Minibinder design against Cas2

The target is CRISPR-associated protein Cas2 from Campylobacterales.

Target sequence: MENIELVVILDVENLKDKEKFEKHLKKEGFNIVPEEEFVYTGISSTTTFSTKAYILEVFKKGLQKTEFDSCNMVFLLNETPYPPYIYDKTTNDFEEVK

Starting binder: NNYSEEFRAEVRAIHREASREFRQHRREVFRAIREGRSLEYISSAYIVLGAALIWVMALYNLLQDMTPEREAAVKQAFANYQQAKLDAQ

The two are predicted to dock like this:
């Protein structure tokens, strides 16, 4: 089983403490892409199913460490796109766009 | 291998162009999400976005330390990006 290369891109509005958010992401193994805002990379050594779940949990927990108005998220695993996600503040969770 | 200031300036200009293209694709993908476009459209659009990002990152890496290996990575990333755009048409 080969490593999964992942890319996560956010469209986030009014994130109050970007430093705290990105510190959380770095702790969880994500790299910040230089000169691009809210673009992150990483490597996973598990299944695509587990990697997707991990991305959703890490980014949810990171956003919850600060205030923000909205967040849409897209990600690619080994250059394969997955359905986009929208953060639903009423459930405090990402919801898959159907 | 010796890398001239002229070559570095050229790579920097290409990196700016790649960044503009990446940001254009990024705006389109998130606009398509907000507008409720089909998942087929959104998925196709952000395959192109992913390829554009890899090209941007390869150029950034080349600018940090110019080596034949990083030049090859830029050439491959550009070829992949152009192919992704063709595939999306």
């Amino acid at each position: 089983m080969e490593n999964i290369e992942l890319v996560v891109i956010l469209d986030v509005e009014n994130l109050k403490d970007k430093e705290k958010f990105e510190k959380h992401l770095k702790k969880e193994g994500f790299n910040i892409v230089p000169e691009e805002e809210f673009v992150y990379t990483g490597i996973s050594s598990t299944t695509t199913f587990s990697t997707k779940a991990y991305i959703l949990e890490v980014f949810k927990k990171g956003l919850q460490k600060t205030e923000f108005d909205s967040c849409n998220m897209v990600f690619l695993l080994n250059e394969t796109p997955y359905p986009p996600y929208i953060y639903d503040k009423t459930t405090n969770d990402f919801e898959e766009v159907k | 291998n010796n890398y001239s200031e002229e070559f570095r300036a050229e790579v920097r200009a290409i990196h700016r162009e790649a960044s503009r293209e990446f940001r254009q694709h990024r705006r389109e993908v998130f606009r398509a999400i907000r507008e409720g476009r089909s998942l087929e459209y959104i998925s196709s659009a952000y395959i192109v976005l992913g390829a554009a990002l890899i090209w941007v990152m390869a150029l950034y890496n080349l600018l940090q330390d110019m080596t034949p290996e990083r030049e090859a990575a830029v050439k491959q990333a550009f070829a992949n990006y152009q192919q992704a755009k063709l595939d999306a048409q």

All structures and outcomes here are computed predictions, plausible but unconfirmed by measurement.

1. From what the model says, Arg26Lys + Leu53Ile in the binder likely enhances binding. On helix 1, Lys26 still touches target Ile9 and hydrogen-bonds to the Glu37 backbone, but loses arginine's bond to target Leu10. On helix 2, Ile53 keeps leucine's contacts with target Val7 and Val39. Binder Ser19 gains a hydrogen bond to target Glu36, though the contacts do not clearly explain the improvement. Both mutations are kept.

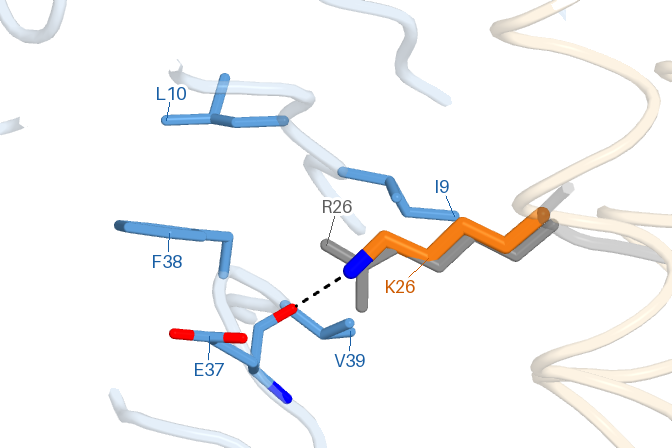
Arg26Lys, with the old side chain gray, the new one orange, and target residues including Ile9, Leu10 and Glu37 blue. Here and below, any dashes link polar atoms that lie close in one sampled model; the text goes by what most predictions agree on, which may be fewer bonds.

2. Phe30Leu + Ile33Ala, placed in the best design so far, seems strongly unfavorable to predicted binding. On helix 1, Phe30 spans target strand residues Ile9, Leu10, Asp11, Asn72 and Val74; leucine misses Leu10 and Asn72. Ala33 keeps target Pro84 but gives up Asn72 and Ile86. The smaller side chains probably cover this surface too thinly. Both are discarded.

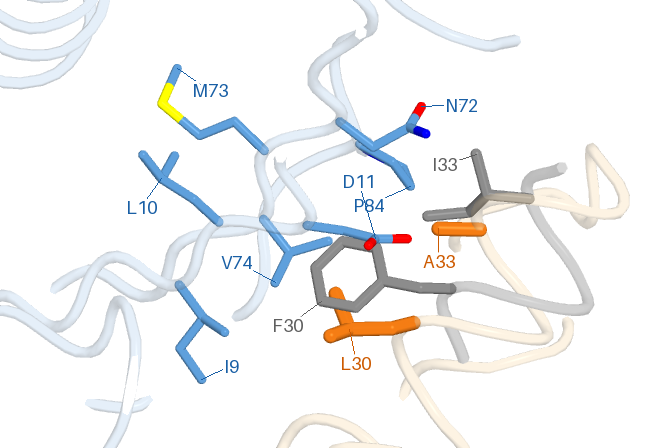
Phe30Leu + Ile33Ala beside target Ile9, Leu10, Asn72, Val74 and Pro84.

3. Following Arg23Pro + Ile33Lys, the complex is predicted to be far less stable. The binder cannot be placed reliably, so its new contacts are unknown. Proline may distort helix 1 where Arg23 engaged target Glu35 and Glu36, while lysine brings charge to where Ile33 met nonpolar target Pro84 and Ile86. Either could be responsible, and neither is kept.

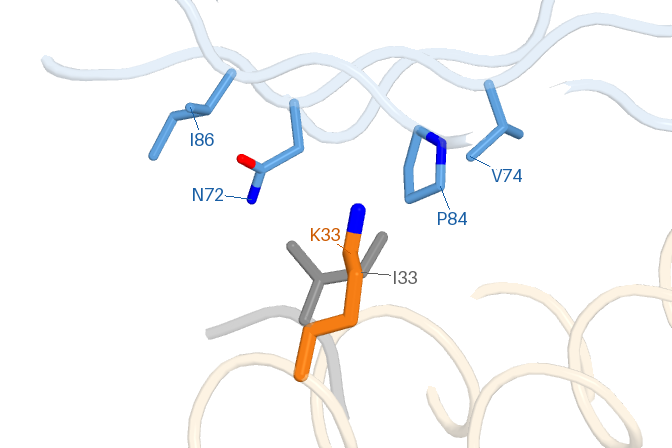
Ile33Lys with target Asn72, Val74, Pro84 and Ile86.

4. According to the model, Phe22Trp + Tyr60Leu likely has little effect on binding. On helix 1, Trp22 retains phenylalanine's contacts with target Ile9, Glu36 and Val39 and adds a hydrogen bond to Glu36. On helix 2, position 60 shifts from target Pro34 to Glu35. Hydrogen bonds lost by binder Arg23 and Lys26 may offset the gains. The pair is dropped.

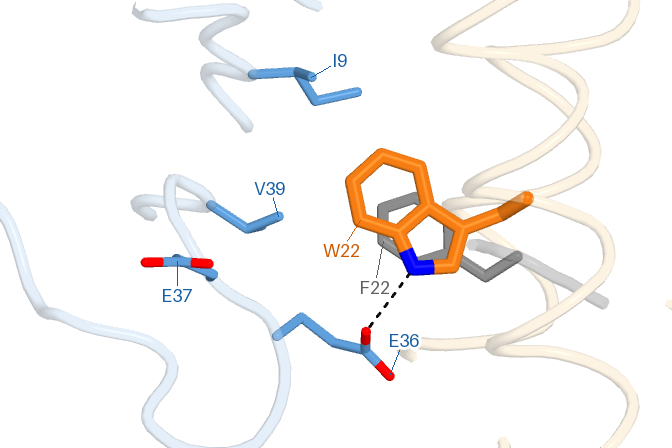
Phe22Trp near target Ile9, Glu36 and Val39.

5. It seems that Ser19His + Phe30Ile, added to the best design so far, is very unfavorable to modelled binding. His19, on helix 1, preserves the hydrogen bond to target Glu36 and adds packing against Glu35 and Glu36. Ile30 reaches only target Asp11. Together with step 2, this suggests that the broad aromatic ring matters, although neither step isolates it. Both mutations are rejected.

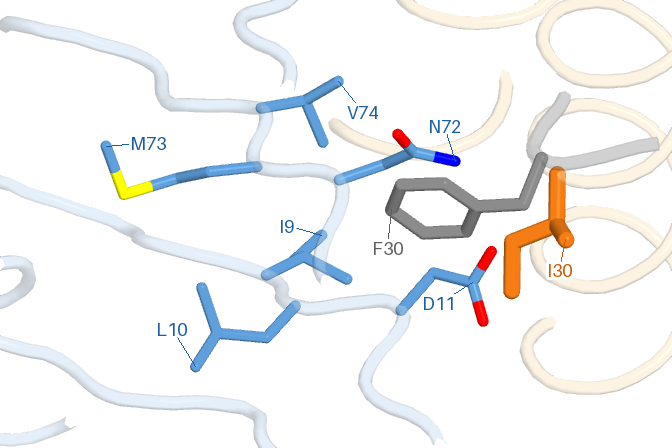
Phe30Ile with target Ile9, Leu10, Asp11, Asn72 and Val74.

6. Following Tyr46Leu + Leu62Phe, both on helix 2, the modelled complex is more stable. Leu46 stays against target Val74, Leu76 and Pro81, but loses tyrosine's packing with Tyr82 and its hydrogen bonds to the Phe75 and Tyr82 backbones. Position 62 has no lasting target contact either way. Binder Ile42 and Ile47 regain starting contacts with target Pro84 and Pro81, respectively, perhaps because the helix settles closer. Both mutations carry forward, their separate contributions unknown.

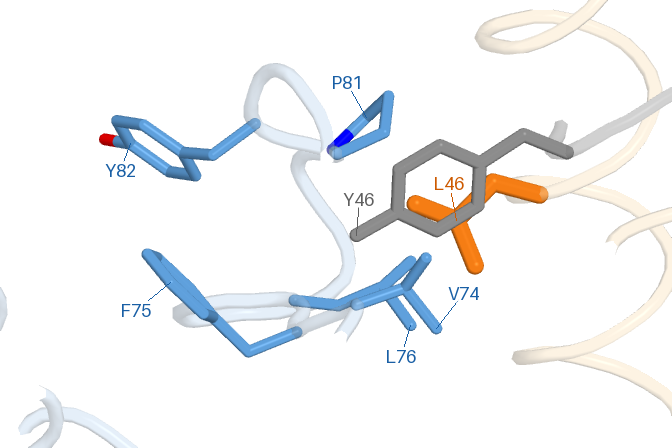
Tyr46Leu among target Val74, Phe75, Leu76, Pro81 and Tyr82.

7. From what the model says, Lys26Arg + Ile53Leu likely leaves binding about the same. This reversal of step 1 restores Arg26's bond to the target Leu10 backbone and lets Leu53 reach target Val7 as well as Val39, while binder Ser19 loses its hydrogen bond. The earlier advantage may depend on the surrounding sequence. Lys26 and Ile53 stay.

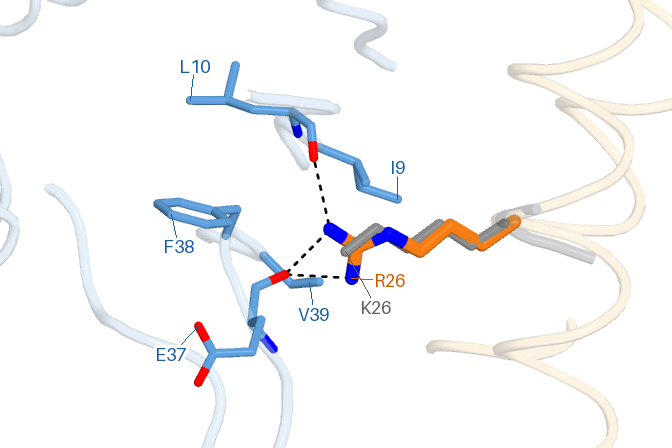
Lys26Arg beside target Ile9, Leu10 and Glu37.

8. Arg23Asn + Ser43Tyr appears inconsequential for predicted binding in the best design so far. Asn23 trades arginine's salt bridge with target Glu36 and backbone bond with Glu35 for a hydrogen bond to Glu36. On helix 2, Ser43 only grazes target Pro81, whereas tyrosine lies along Pro81, Tyr82 and Pro83. The effects may cancel or both be small. Neither mutation is retained.

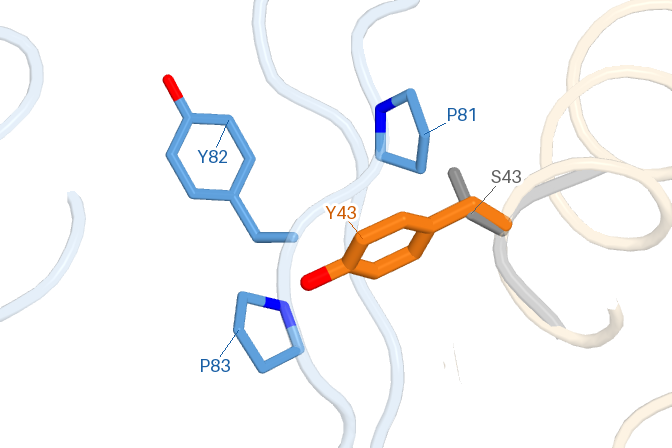
Ser43Tyr with target Pro81, Tyr82 and Pro83.

9. After Phe22Asn + Tyr60Met, the complex is predicted to be about equally stable. Asn22 hydrogen-bonds to target Glu36 but gives up the ring's packing, including that with target Ile9 and Val39. Met60 meets target Pro34 as tyrosine does. Binder Arg23 also loses its salt bridge, so this region seems tolerant. The best design so far stands.

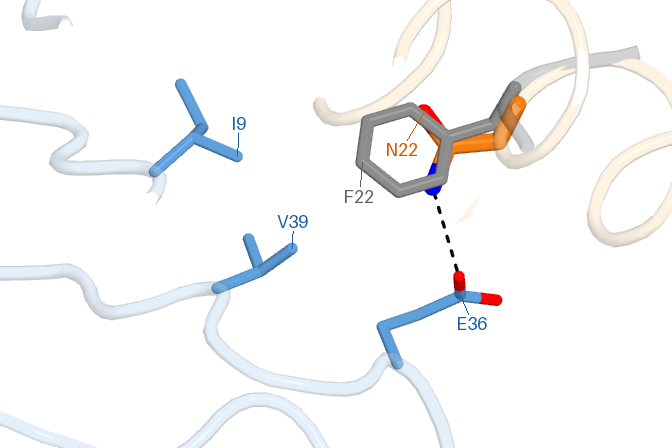
Phe22Asn near target Ile9, Glu36 and Val39.

10. The model suggests that Ile47Phe + Gly50Ala, on helix 2, likely makes little difference to binding. Phe47 keeps the contact with target Pro81. Gly50 scarcely reaches target Leu76, while alanine's methyl group touches both Leu76 and Pro81. Binder Leu46 leaves target Leu76, so packing may simply be redistributed. Both are set aside.

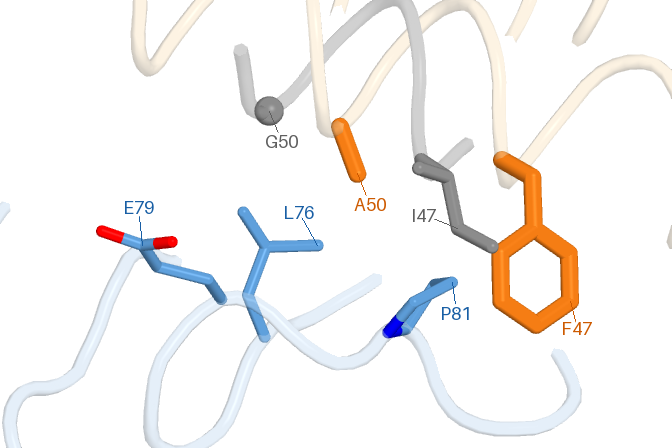
Ile47Phe + Gly50Ala beside target Leu76, Glu79 and Pro81.

11. It seems that Arg23Glu + Ile54Thr, in the best design so far, matters little for computed binding. Glu23 replaces the salt bridge with a like charge near target Glu36, and Thr54, on helix 2, loses isoleucine's contact with target Glu79. The contacts do not explain why these losses are tolerated. Neither mutation is adopted.

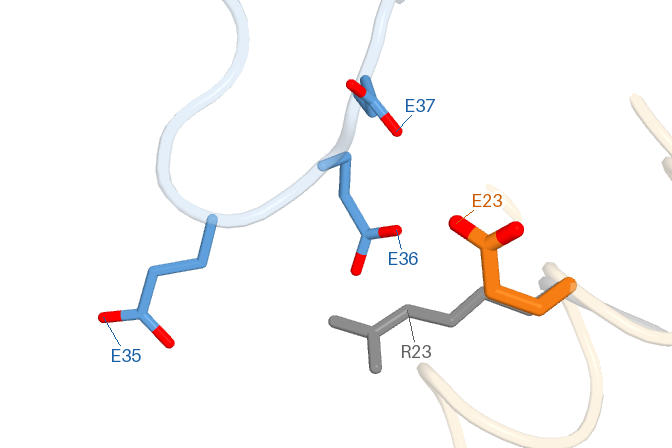
Arg23Glu with target Glu35, Glu36 and Glu37.

12. Following Leu46Val + Ile53Val, the modelled complex is about as stable as before. Val46 still reaches target Val74, Leu76 and Pro81, and position 53 switches from target Val39 to Val7. Shorter aliphatic side chains apparently suffice for these nonpolar patches. Leu46 and Ile53 remain.

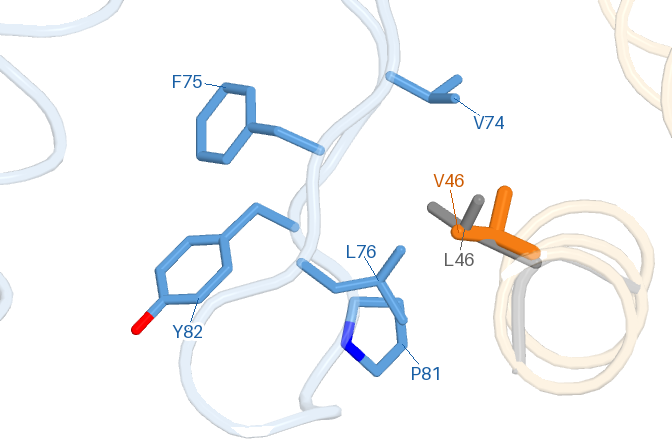
Leu46Val among target Val74, Leu76 and Pro81.

13. By the model's account, Phe22Asp + Arg23Ala likely has no appreciable effect on binding. Asp22 exchanges aromatic packing for a negative charge near target Glu36, and Ala23 makes no persistent contact. Binder Lys26 forms a new salt bridge with target Glu36, which may compensate. The pair is not kept.

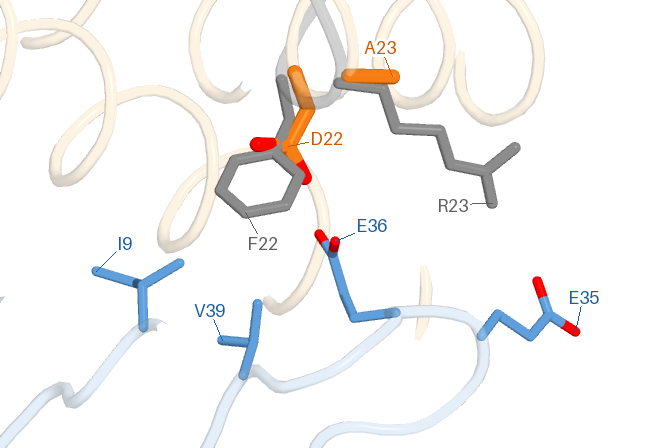
Phe22Asp + Arg23Ala near target Ile9, Glu35, Glu36 and Val39.

14. His15Phe + Gly50Asn, placed in the best design so far, seems neutral for predicted binding. Two marginal contacts become fuller: Phe15, on helix 1, rests against target Glu35, and Asn50 against target Leu76. In a possible trade-off, binder Leu46 again loses target Leu76, and binder Ser19 its hydrogen bond. Both mutations are dropped.

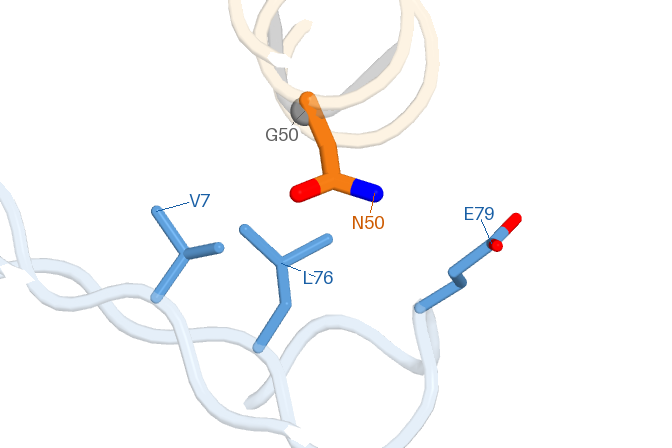
Gly50Asn with target Val7, Leu76 and Glu79.

15. After Arg23Gly + Ser43Ile, the computed stability of the complex is essentially unchanged. Gly23 loses the links to target Glu35 and Glu36, while Ile43 lies against target Pro81 and Tyr82. As in step 8, more contact with this loop brings no net benefit alongside the loss of arginine. Neither carries forward.

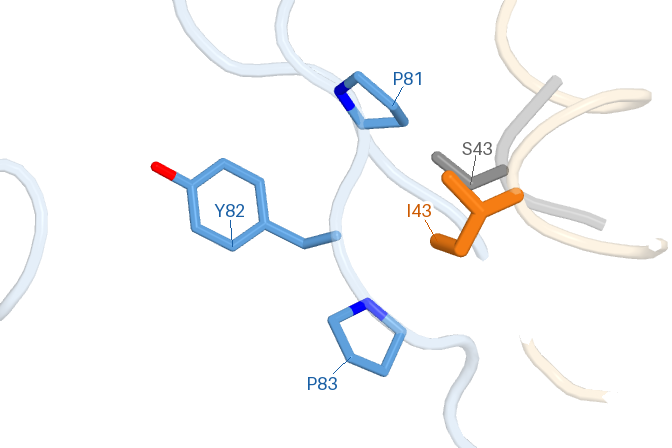
Ser43Ile beside target Pro81, Tyr82 and Pro83.

16. From what the model says, Gly50Tyr + Asn61Asp likely changes binding very little. Tyr50 reaches target Val7, Leu76, Asn78 and Glu79 and hydrogen-bonds to the Asn78 backbone. Binder Leu46 and Ile54 lose target Leu76 and Glu79, respectively, suggesting that the ring takes over its neighbours' contacts. Position 61, on helix 2, has no consistent target partner before or after. Both are set aside.

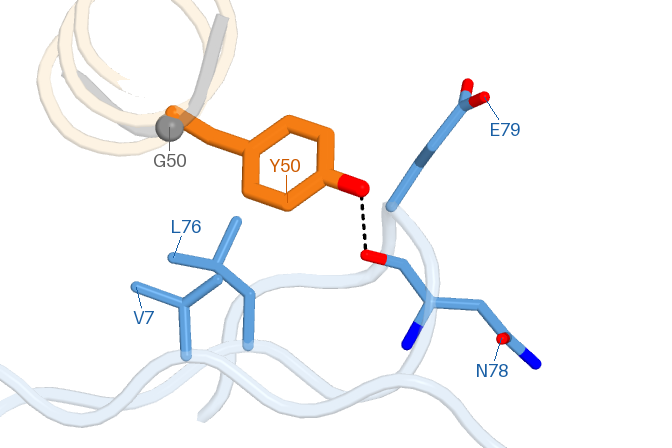
Gly50Tyr among target Val7, Leu76, Asn78 and Glu79.

17. It seems that Ile53Leu + Ile54Val is inconsequential for modelled binding in the best design so far. Leu53 adds target Val7 to its contact with Val39, the shorter Val54 only brushes target Glu79, and binder Ser19 loses its hydrogen bond. These conservative swaps probably preserve most of the nonpolar surface. Neither is kept.

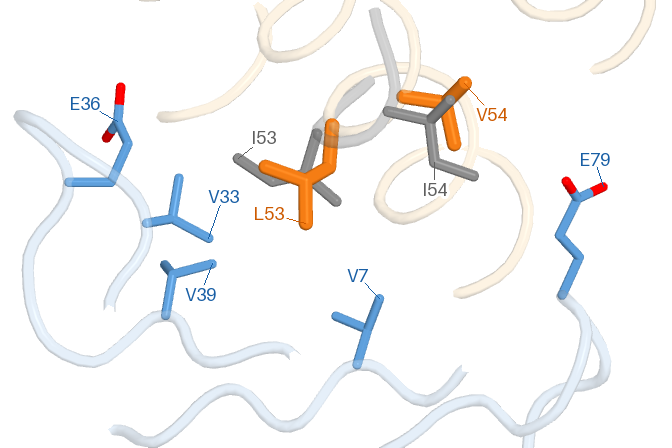
Ile53Leu + Ile54Val with target Val7, Val39 and Glu79.

The best design overall comes from step 6. It carries Arg26Lys + Tyr46Leu + Leu53Ile + Leu62Phe and is predicted to bind far better than the start, with a confidently modelled interface.

Final binder: NNYSEEFRAEVRAIHREASREFRQHKREVFRAIREGRSLEYISSALIVLGAAIIWVMALYNFLQDMTPEREAAVKQAFANYQQAKLDAQ

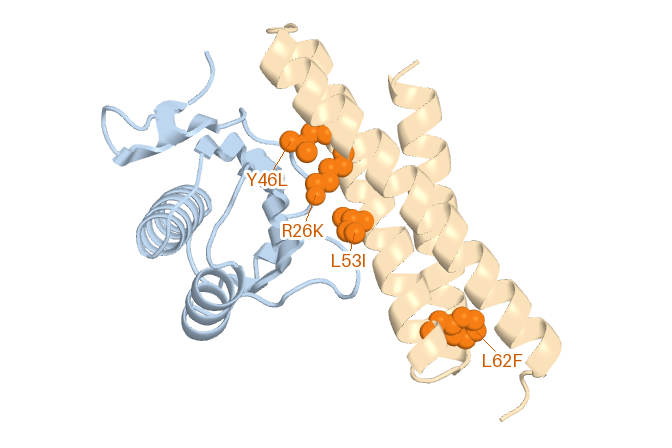
The final complex, with the target pale blue, the binder pale orange and side chains that differ from the start as orange spheres.

The predictions favor a binder that covers the target's strands and adjoining proline-rich loop with nonpolar side chains. On helix 1, that means aromatic Phe30 over target Ile9, Leu10, Asn72 and Val74, and bulky aliphatic Ile33 against target Pro84 and Ile86. Lysine or arginine at binder position 26 reaches the target backbone, and Arg34, never varied, pairs with target Asp11. On helix 2, aliphatic residues suit position 46, facing target Val74, Leu76 and Pro81, and position 53, facing target Val7 or Val39.

Binder positions 22, 23 and 60, near the target's acidic loop, tolerate varied side chains, and extra bulk at 43, 47 or 50 brings no predicted gain in the pairs tried. The changes to avoid, each seen only alongside another mutation, are removing the ring at 30, shrinking or charging 33, and putting proline at 23.